Nanobody side chains at the ixochymostatin surface

A tryptophan set in a strand, with tyrosines nearby, is the landmark of this site on ixochymostatin, a protein from Ixodes ticks. The complexes described here were computed, and every binding outcome is a prediction drawn from them, with nothing measured.

Target: MKTYVLQALLLTLAVAVVRAANTGIEWPPKPQKCAEGETWKECVGSSCAELTCEHPEPSLGCTYDCNYGCYCAPDFFRNANKECVKKDKCP

Starting nanobody: QVQLQESGGGLVQAGESLRLSCAASGGTFRLNVMGWFRQAPGKEREFVASIELGDGDTYAMDFVKGRFTISRDNSKNTLYLQMNSLKPEDTAVYYCAAFPYRTYRPKPSSAAYWGQGTQVTVSS

Predicted starting complex, target first:
């Protein structure tokens, strides 16, 4: 009785492993080197991920989406050229 | 496994236009950014333009600004590069790349997936 359940479980685990390997996308992404003024962030909500020169005020709450990437570091702001700069360098 | 396939390359005269396509297939869509790079013979691969797949925000390098436009099909996993006013200096192999994270200035070393490339040749 337990033998065929174990065999079925091993087969389902093997299929899951093969499918995960064949998806082609490694997840979660490995940390990357970011540009000057940026820092690598993991699983951050879009509304809290970074500040911009156009909207320099923090959001009161974070969205529950999960984003990975290079975002402006604390006290840096994304400008129109997609660079992270200090606030006194914002237009 | 994510696969990227470029198409639309070819031989054109200076001043003409060409539209490249990149079809993405074969995996879960955790991709955040797609972009175009190019490599001329004997030169390093260089970034051309990128688009964020979520909000459609785009970025293009100054050397193609105003001539090249990156876009994507709303309902497809297809990336486009519209190349106008082509110059002999634009001659290169063009590569599609994909990133499972957010980045505005992607580097070749940080791409998770590459296409095989499509040749663009611009004669004077």
């Amino acid at each position: 009785m337990k033998t065929y359940v174990l065999q079925a479980l091993l087969l389902t685990l093997a299929v899951a492993v093969v499918r995960a390997a064949n998806t082609g996308i490694e997840w979660p992404p490995k940390p990357q080197k970011c540009a000057e003024g940026e820092t690598w962030k993991e699983c951050v909500g879009s509304s809290c991920a970074e500040l911009t020169c156009e909207h320099p005020e923090p959001s009161l709450g974070c969205t529950y989406d999960c984003n990975y990437g290079c975002y402006c570091a604390p006290d840096f702001f994304r400008n129109a050229n997609k660079e992270c700069v200090k606030k006194d360098k914002c237009p | 496994q994510v696969q990227l396939q470029e198409s639309g390359g070819g031989l054109v005269q200076a001043g003409e236009s060409l539209r490249l396509s990149c079809a993405a297939s074969g995996g879960t869509f955790r991709l955040n950014v797609m972009g175009w790079f190019r490599q001329a013979p004997g030169k390093e691969r260089e970034f051309v333009a990128s688009i964020e797949l979520g909000d459609g925000d785009t970025y293009a390098m100054d050397f193609v600004k105003g001539r090249f436009t990156i876009s994507r099909d709303n309902s497809k996993n297809t990336l486009y590069l519209q190349m106008n006013s082509l110059k002999p200096e634009d001659t290169a192999v063009y590569y599609c790349a994909a990133f499972p994270y957010r980045t505005y200035r992607p580097k070749p070393s940080s791409a998770a997936y590459w296409g095989q490339g499509t040749q663009v040749t611009v004669s004077s």

Numbering runs sequentially along each chain, without an antibody scheme. The nanobody's CDR3 lay across the target from Ile25, past Trp40, to Arg78, while CDR2 met the target's Lys82. Every swap was in the binder, and each variant was compared with its parent, the best design up to then.

1. Y104D replaced a CDR3 tyrosine that rested against the target's Arg78 and Lys82. In the model, it appeared to impair binding severely. No reliable placement emerged. Aspartate might seem suited to basic neighbors, but their long aliphatic stems probably favored a broad ring over a short carboxylate.

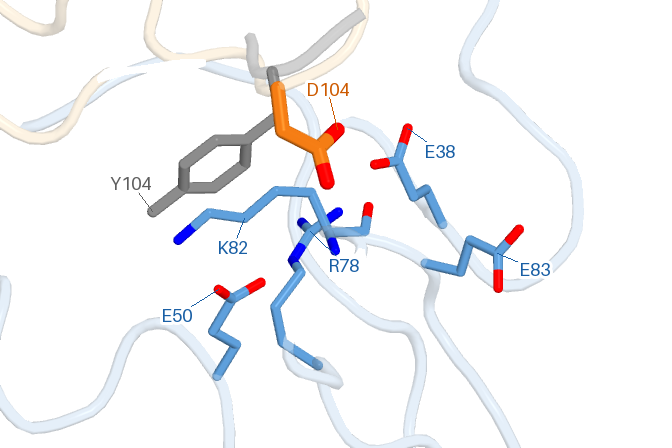
Y104D, laid onto the parent's pose near Arg78 and Lys82, with the old side chain gray, the new one orange and target residues blue. Only one of the repeated predictions is pictured each time, with dashes for its possible hydrogen bonds; some don't hold up in repeat predictions, and the text doesn't count them.

2. Y101Q/Y113Q changed two CDR3 tyrosines. Tyr101 nestled among the target's Pro29, Gln32, Trp40 and Tyr68, while Tyr113 lay against Gly24 and Ile25 and hydrogen-bonded to their backbone. After these swaps, the binder was predicted to hold more loosely. Its pose was uncertain, and the two losses could not be separated.

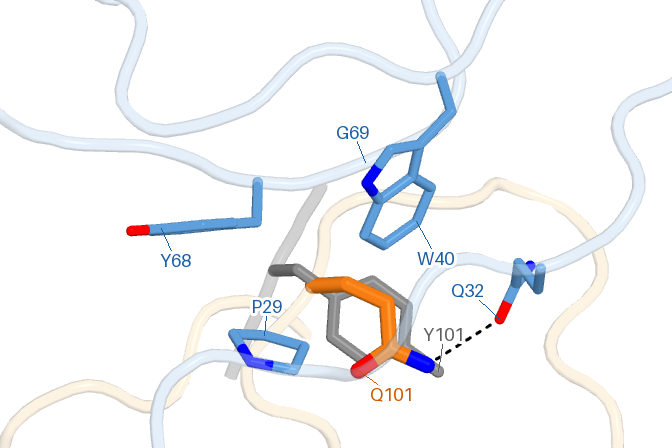
Y101Q among the target's Pro29, Gln32, Trp40 and Tyr68.

3. Y101S removed only the ring beside the target's Trp40 and Tyr68. Predicted binding was impaired, and the complex was poorly defined. Serine was presumably too small to cover this largely nonpolar patch.

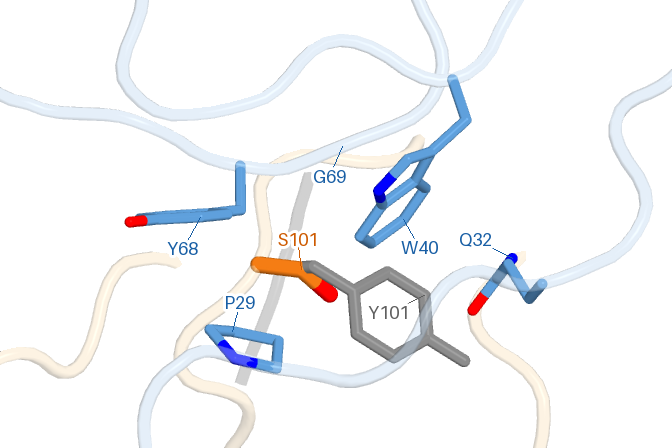
Y101S beside the target's Pro29, Trp40 and Tyr68.

4. K107R altered a CDR3 lysine with no consistent partner on the target. If tested, it would be expected to come out ahead of the parent, and it was carried forward. Arg107 lay against the target's Lys33, and binder Ser110 gained a hydrogen bond to Gln32. The flat guanidinium group may have offered enough extra contact to outweigh the like charges.

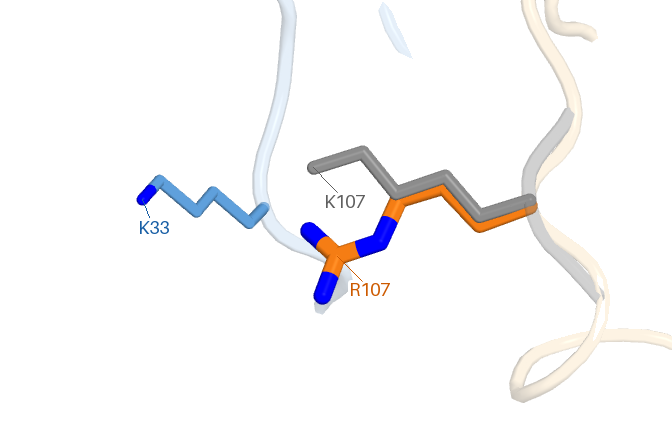
K107R near the target's Lys33, with the old binder laid onto the new pose.

5. Y104H put a smaller ring where tyrosine met the target's Arg78 and Lys82. As modelled, it appeared to weaken binding. The binder found no convincing position, suggesting that a polar imidazole could not replace a six-membered ring against those stems.

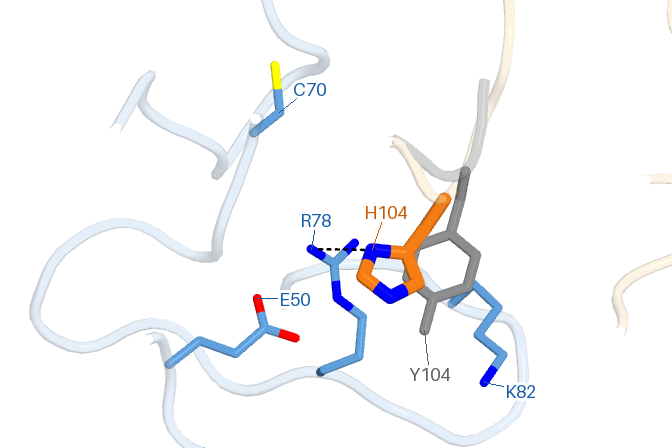
Y104H near the target's Glu50, Arg78 and Lys82.

6. Y101M replaced the tyrosine beside the target's Trp40 and Tyr68, which now also reached Gly69. After this swap, the computed binding was looser and the pose unresolved. Hydrophobicity alone seemed insufficient, perhaps because flexible methionine lacks a flat face.

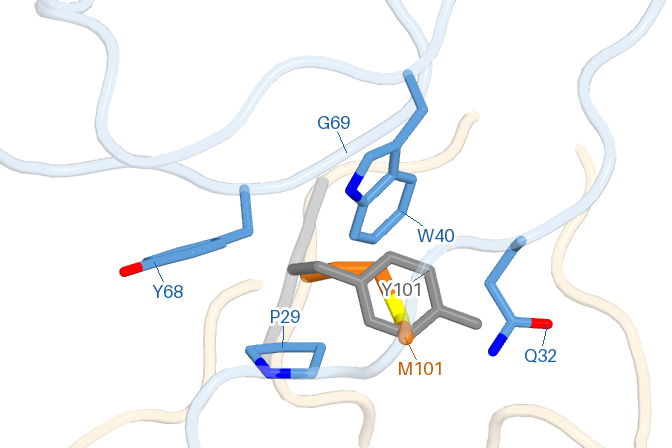
Y101M among the target's Pro29, Trp40, Tyr68 and Gly69.

7. Y101L/S110T changed that same tyrosine along with the CDR3 serine hydrogen-bonded to the target's Gln32. Predicted binding was greatly impaired, with no dependable geometry. Losing the ring fitted the earlier results, though threonine's added methyl may also have contributed.

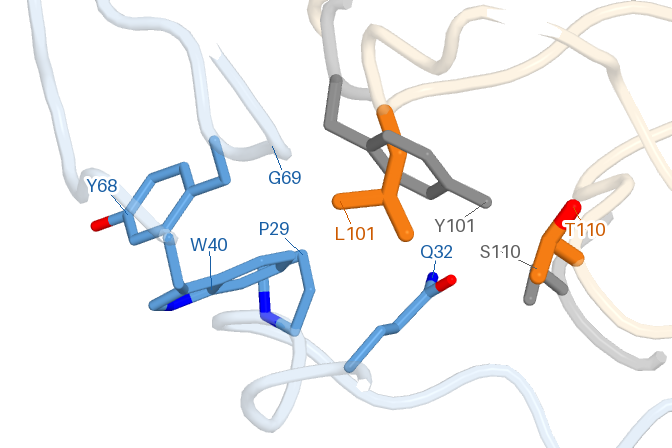
Y101L/S110T with the target's Pro29, Gln32, Trp40 and Tyr68.

8. Y101H/R102N changed the tyrosine at the target's Trp40 patch and the arginine next to it. Arg102 made backbone-to-backbone hydrogen bonds with the target's Tyr68 and Cys70, leaned on Tyr71 and formed a salt bridge with Glu50, close to the like-charged Arg78. In a test, this variant would be expected to trail the parent. Its placement was uncertain, and either shortened side chain could have been responsible.

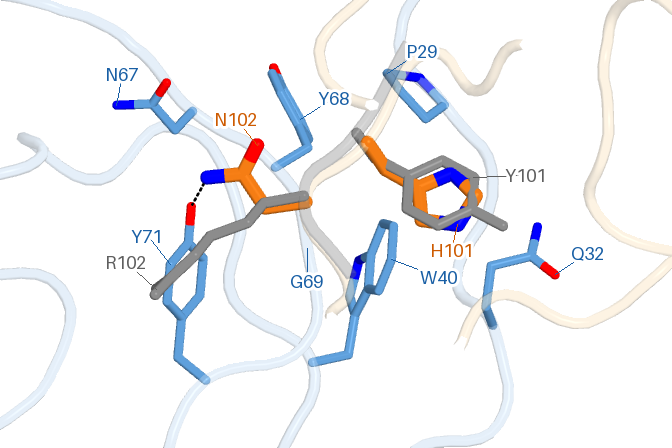
Y101H/R102N near the target's Trp40, Tyr68 and Tyr71.

9. R102K exchanged only the arginine that reached the target's Glu50 and Tyr71. It appeared to leave modelled binding about the same, and the parent was retained. Lysine kept the backbone bonds and the Tyr71 contact, losing both the salt bridge and the close approach to Arg78. Either the bridge mattered little or the relieved repulsion offset its loss.

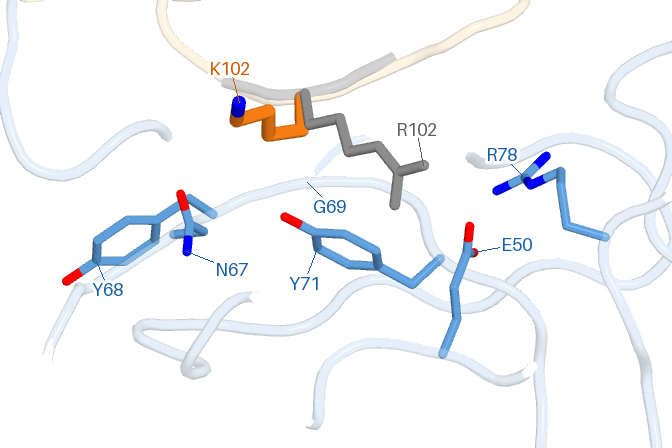
R102K among the target's Glu50, Tyr68, Tyr71 and Arg78.

10. T58Y/Y104F changed a CDR2 threonine that grazed the target's Lys82 and took the hydroxyl off the ring against Arg78 and Lys82. After these swaps, the binder was predicted to hold more tightly, and both were kept. Phe104 preserved the ring's contacts, while Tyr58 still only brushed Lys82. The target's Gln32 traded its hydrogen bond with Ser110 for one with the backbone of binder Ala111, and Tyr101 lost touch with Gly69. The hydroxyl at 104 looked dispensable, but neither swap could be credited alone.

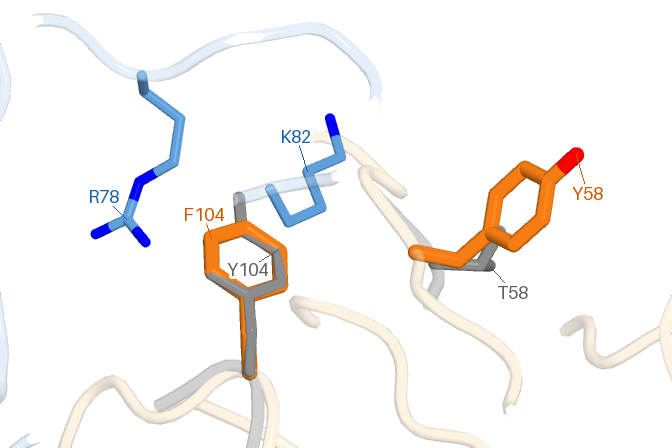
T58Y/Y104F beside the target's Arg78 and Lys82.

11. R102V/S110T replaced the arginine running along the target's Tyr68 to Tyr71 and a serine now only skimming Gln32. Computed binding was badly impaired, and no trustworthy pose remained. Valine may have lacked the reach to Tyr71 that arginine and lysine shared, although its effect was not isolated.

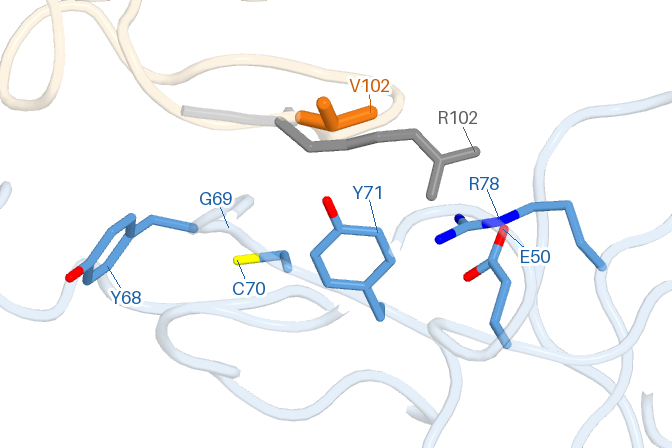
R102V, laid onto the parent's pose near the target's Glu50, Tyr68 and Tyr71.

12. Y59R replaced the CDR2 tyrosine resting on the target's Lys82. If tested, it would be expected to fall far behind the parent. Arg59 found no stable partner and the binder shifted, bringing its Ala112 against Ile25 and breaking the bond from Ala111 to Gln32. A positive charge probably suited Lys82 less well than a neutral ring.

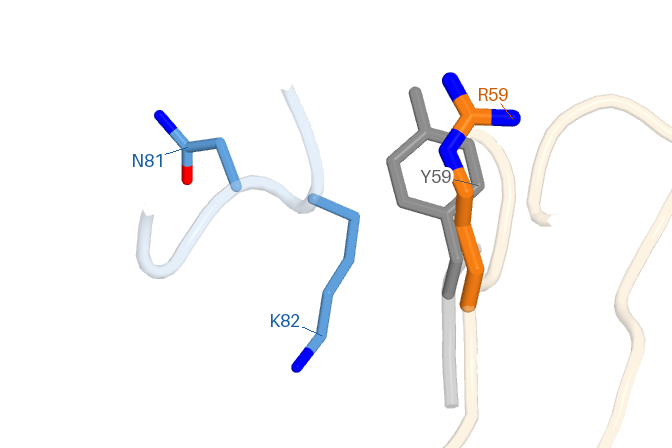
Y59R near the target's Asn81 and Lys82.

13. Y113R replaced the tyrosine lying against the target's Ile25. In the model, binding appeared essentially unaffected, so the parent stayed. Arg113 instead contacted Gly24 and hydrogen-bonded to its backbone. Tyr101 regained Gly69, Arg102 added a bond to the Cys70 backbone, and Gln32 switched from Ala111 back to Ser110. These gains may have balanced the losses.

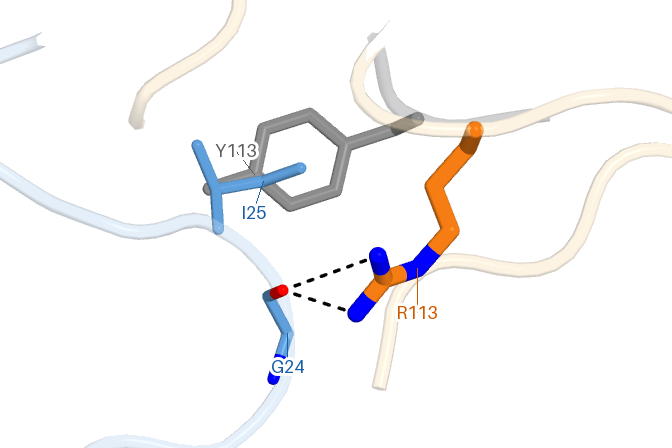
Y113R beside the target's Gly24 and Ile25.

14. R105S shortened a CDR3 arginine that made only glancing contact with the target's Asn81. After this swap, the binder was predicted to hold far more loosely. Ser105 just brushed the target's Ala35, and the bond from Ala111 to Gln32 disappeared. The contacts hardly explained so large a drop; the arginine may have supported the loop's shape.

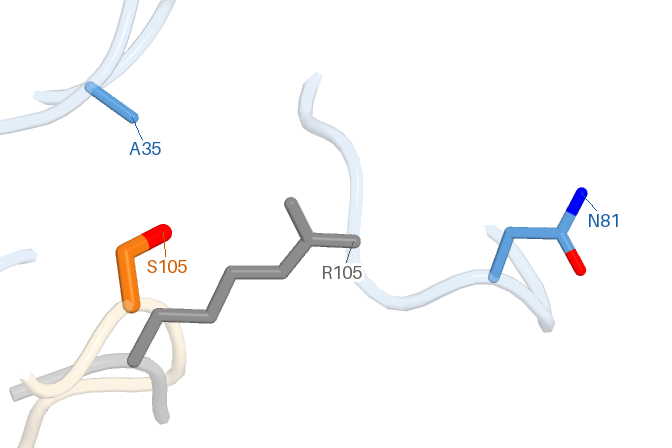
R105S with the target's Ala35 and Asn81.

15. F29S removed a CDR1 phenylalanine that had no lasting contact with the target. Predicted binding was improved, and this variant became the parent. Ser29 also stayed clear of the target, but binder Asp57 settled against Lys82, Tyr101 reached Gly69, and Pro100 left the target's Pro29. The benefit was presumably indirect, perhaps through a small adjustment of the loops.

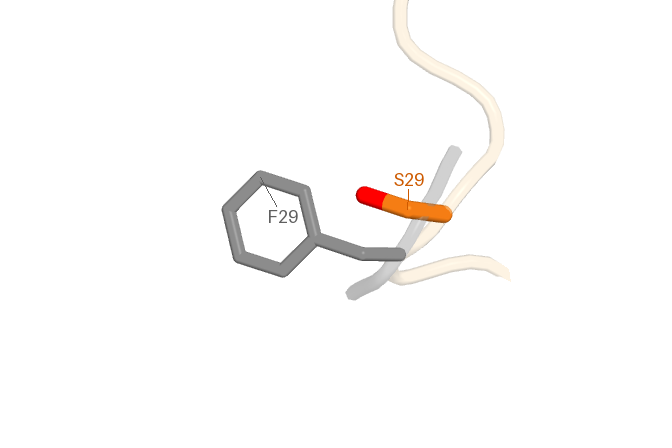
F29S, with no target residue close enough to be drawn.

16. Y59R, now in the Ser29 background, again replaced the tyrosine on the target's Lys82. In a test, it would be expected to finish behind the parent. This time arginine did lie against Lys82, so contact alone seemed insufficient, with like charge or the missing ring the likely cost.

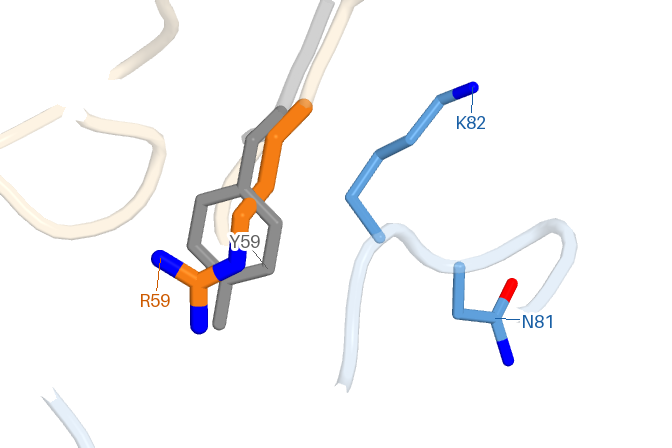
Y59R in the Ser29 background, near the target's Asn81 and Lys82.

17. Y59T/S110T changed the tyrosine on the target's Lys82 and the serine at the edge of Gln32. Together they appeared to weaken modelled binding sharply. Thr110 pressed against Gln32, but the Ala111 bond was lost. Thr59 scarcely reached Lys82, and Asp57 no longer rested against it, although Pro100 regained the target's Pro29. Either swap might have done the damage.

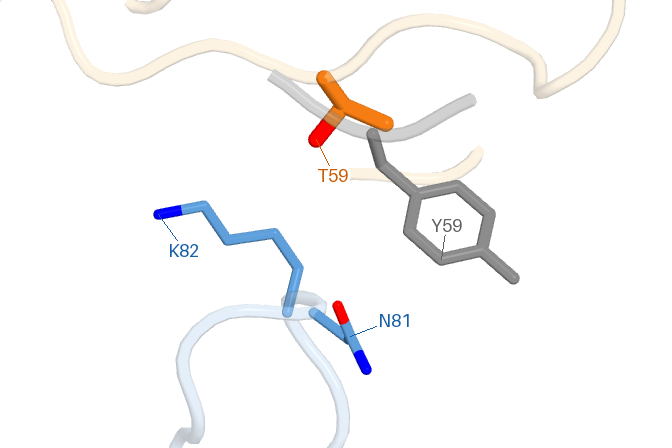
Y59T near the target's Asn81 and Lys82.

The best design was variant 15, carrying F29S/T58Y/Y104F/K107R. It had a confidently modelled interface and was predicted to bind far better than the starting nanobody.

Final nanobody: QVQLQESGGGLVQAGESLRLSCAASGGTSRLNVMGWFRQAPGKEREFVASIELGDGDYYAMDFVKGRFTISRDNSKNTLYLQMNSLKPEDTAVYYCAAFPYRTFRPRPSSAAYWGQGTQVTVSS

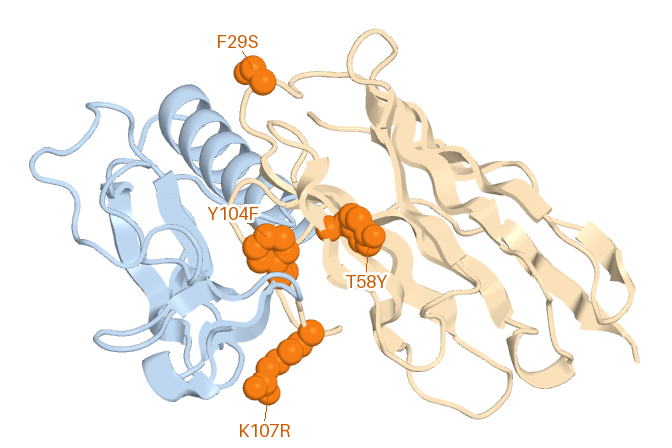
The final complex, with the target pale blue, the binder pale orange and side chains that differ from the start as orange spheres.

For this target, the predictions favored aromatic rings at three binder positions: tyrosine at 101 against Pro29, Trp40 and Tyr68; phenylalanine or tyrosine at 104 across Arg78 and Lys82; and tyrosine at 59 on Lys82, beside the salt bridge from binder Asp57. At 102 they favored a long basic side chain reaching the target's Tyr71, with the backbone paired to Tyr68 and Cys70. Arginine was preferred at 105 and 107, and serine over phenylalanine at 29, while 113 accepted tyrosine or arginine.

The predictions argued against smaller or nonaromatic residues at 101, aspartate or histidine at 104, arginine at 59 and serine at 105. Threonine at 110 occurred only in variants predicted to bind far worse, but it was never tried alone.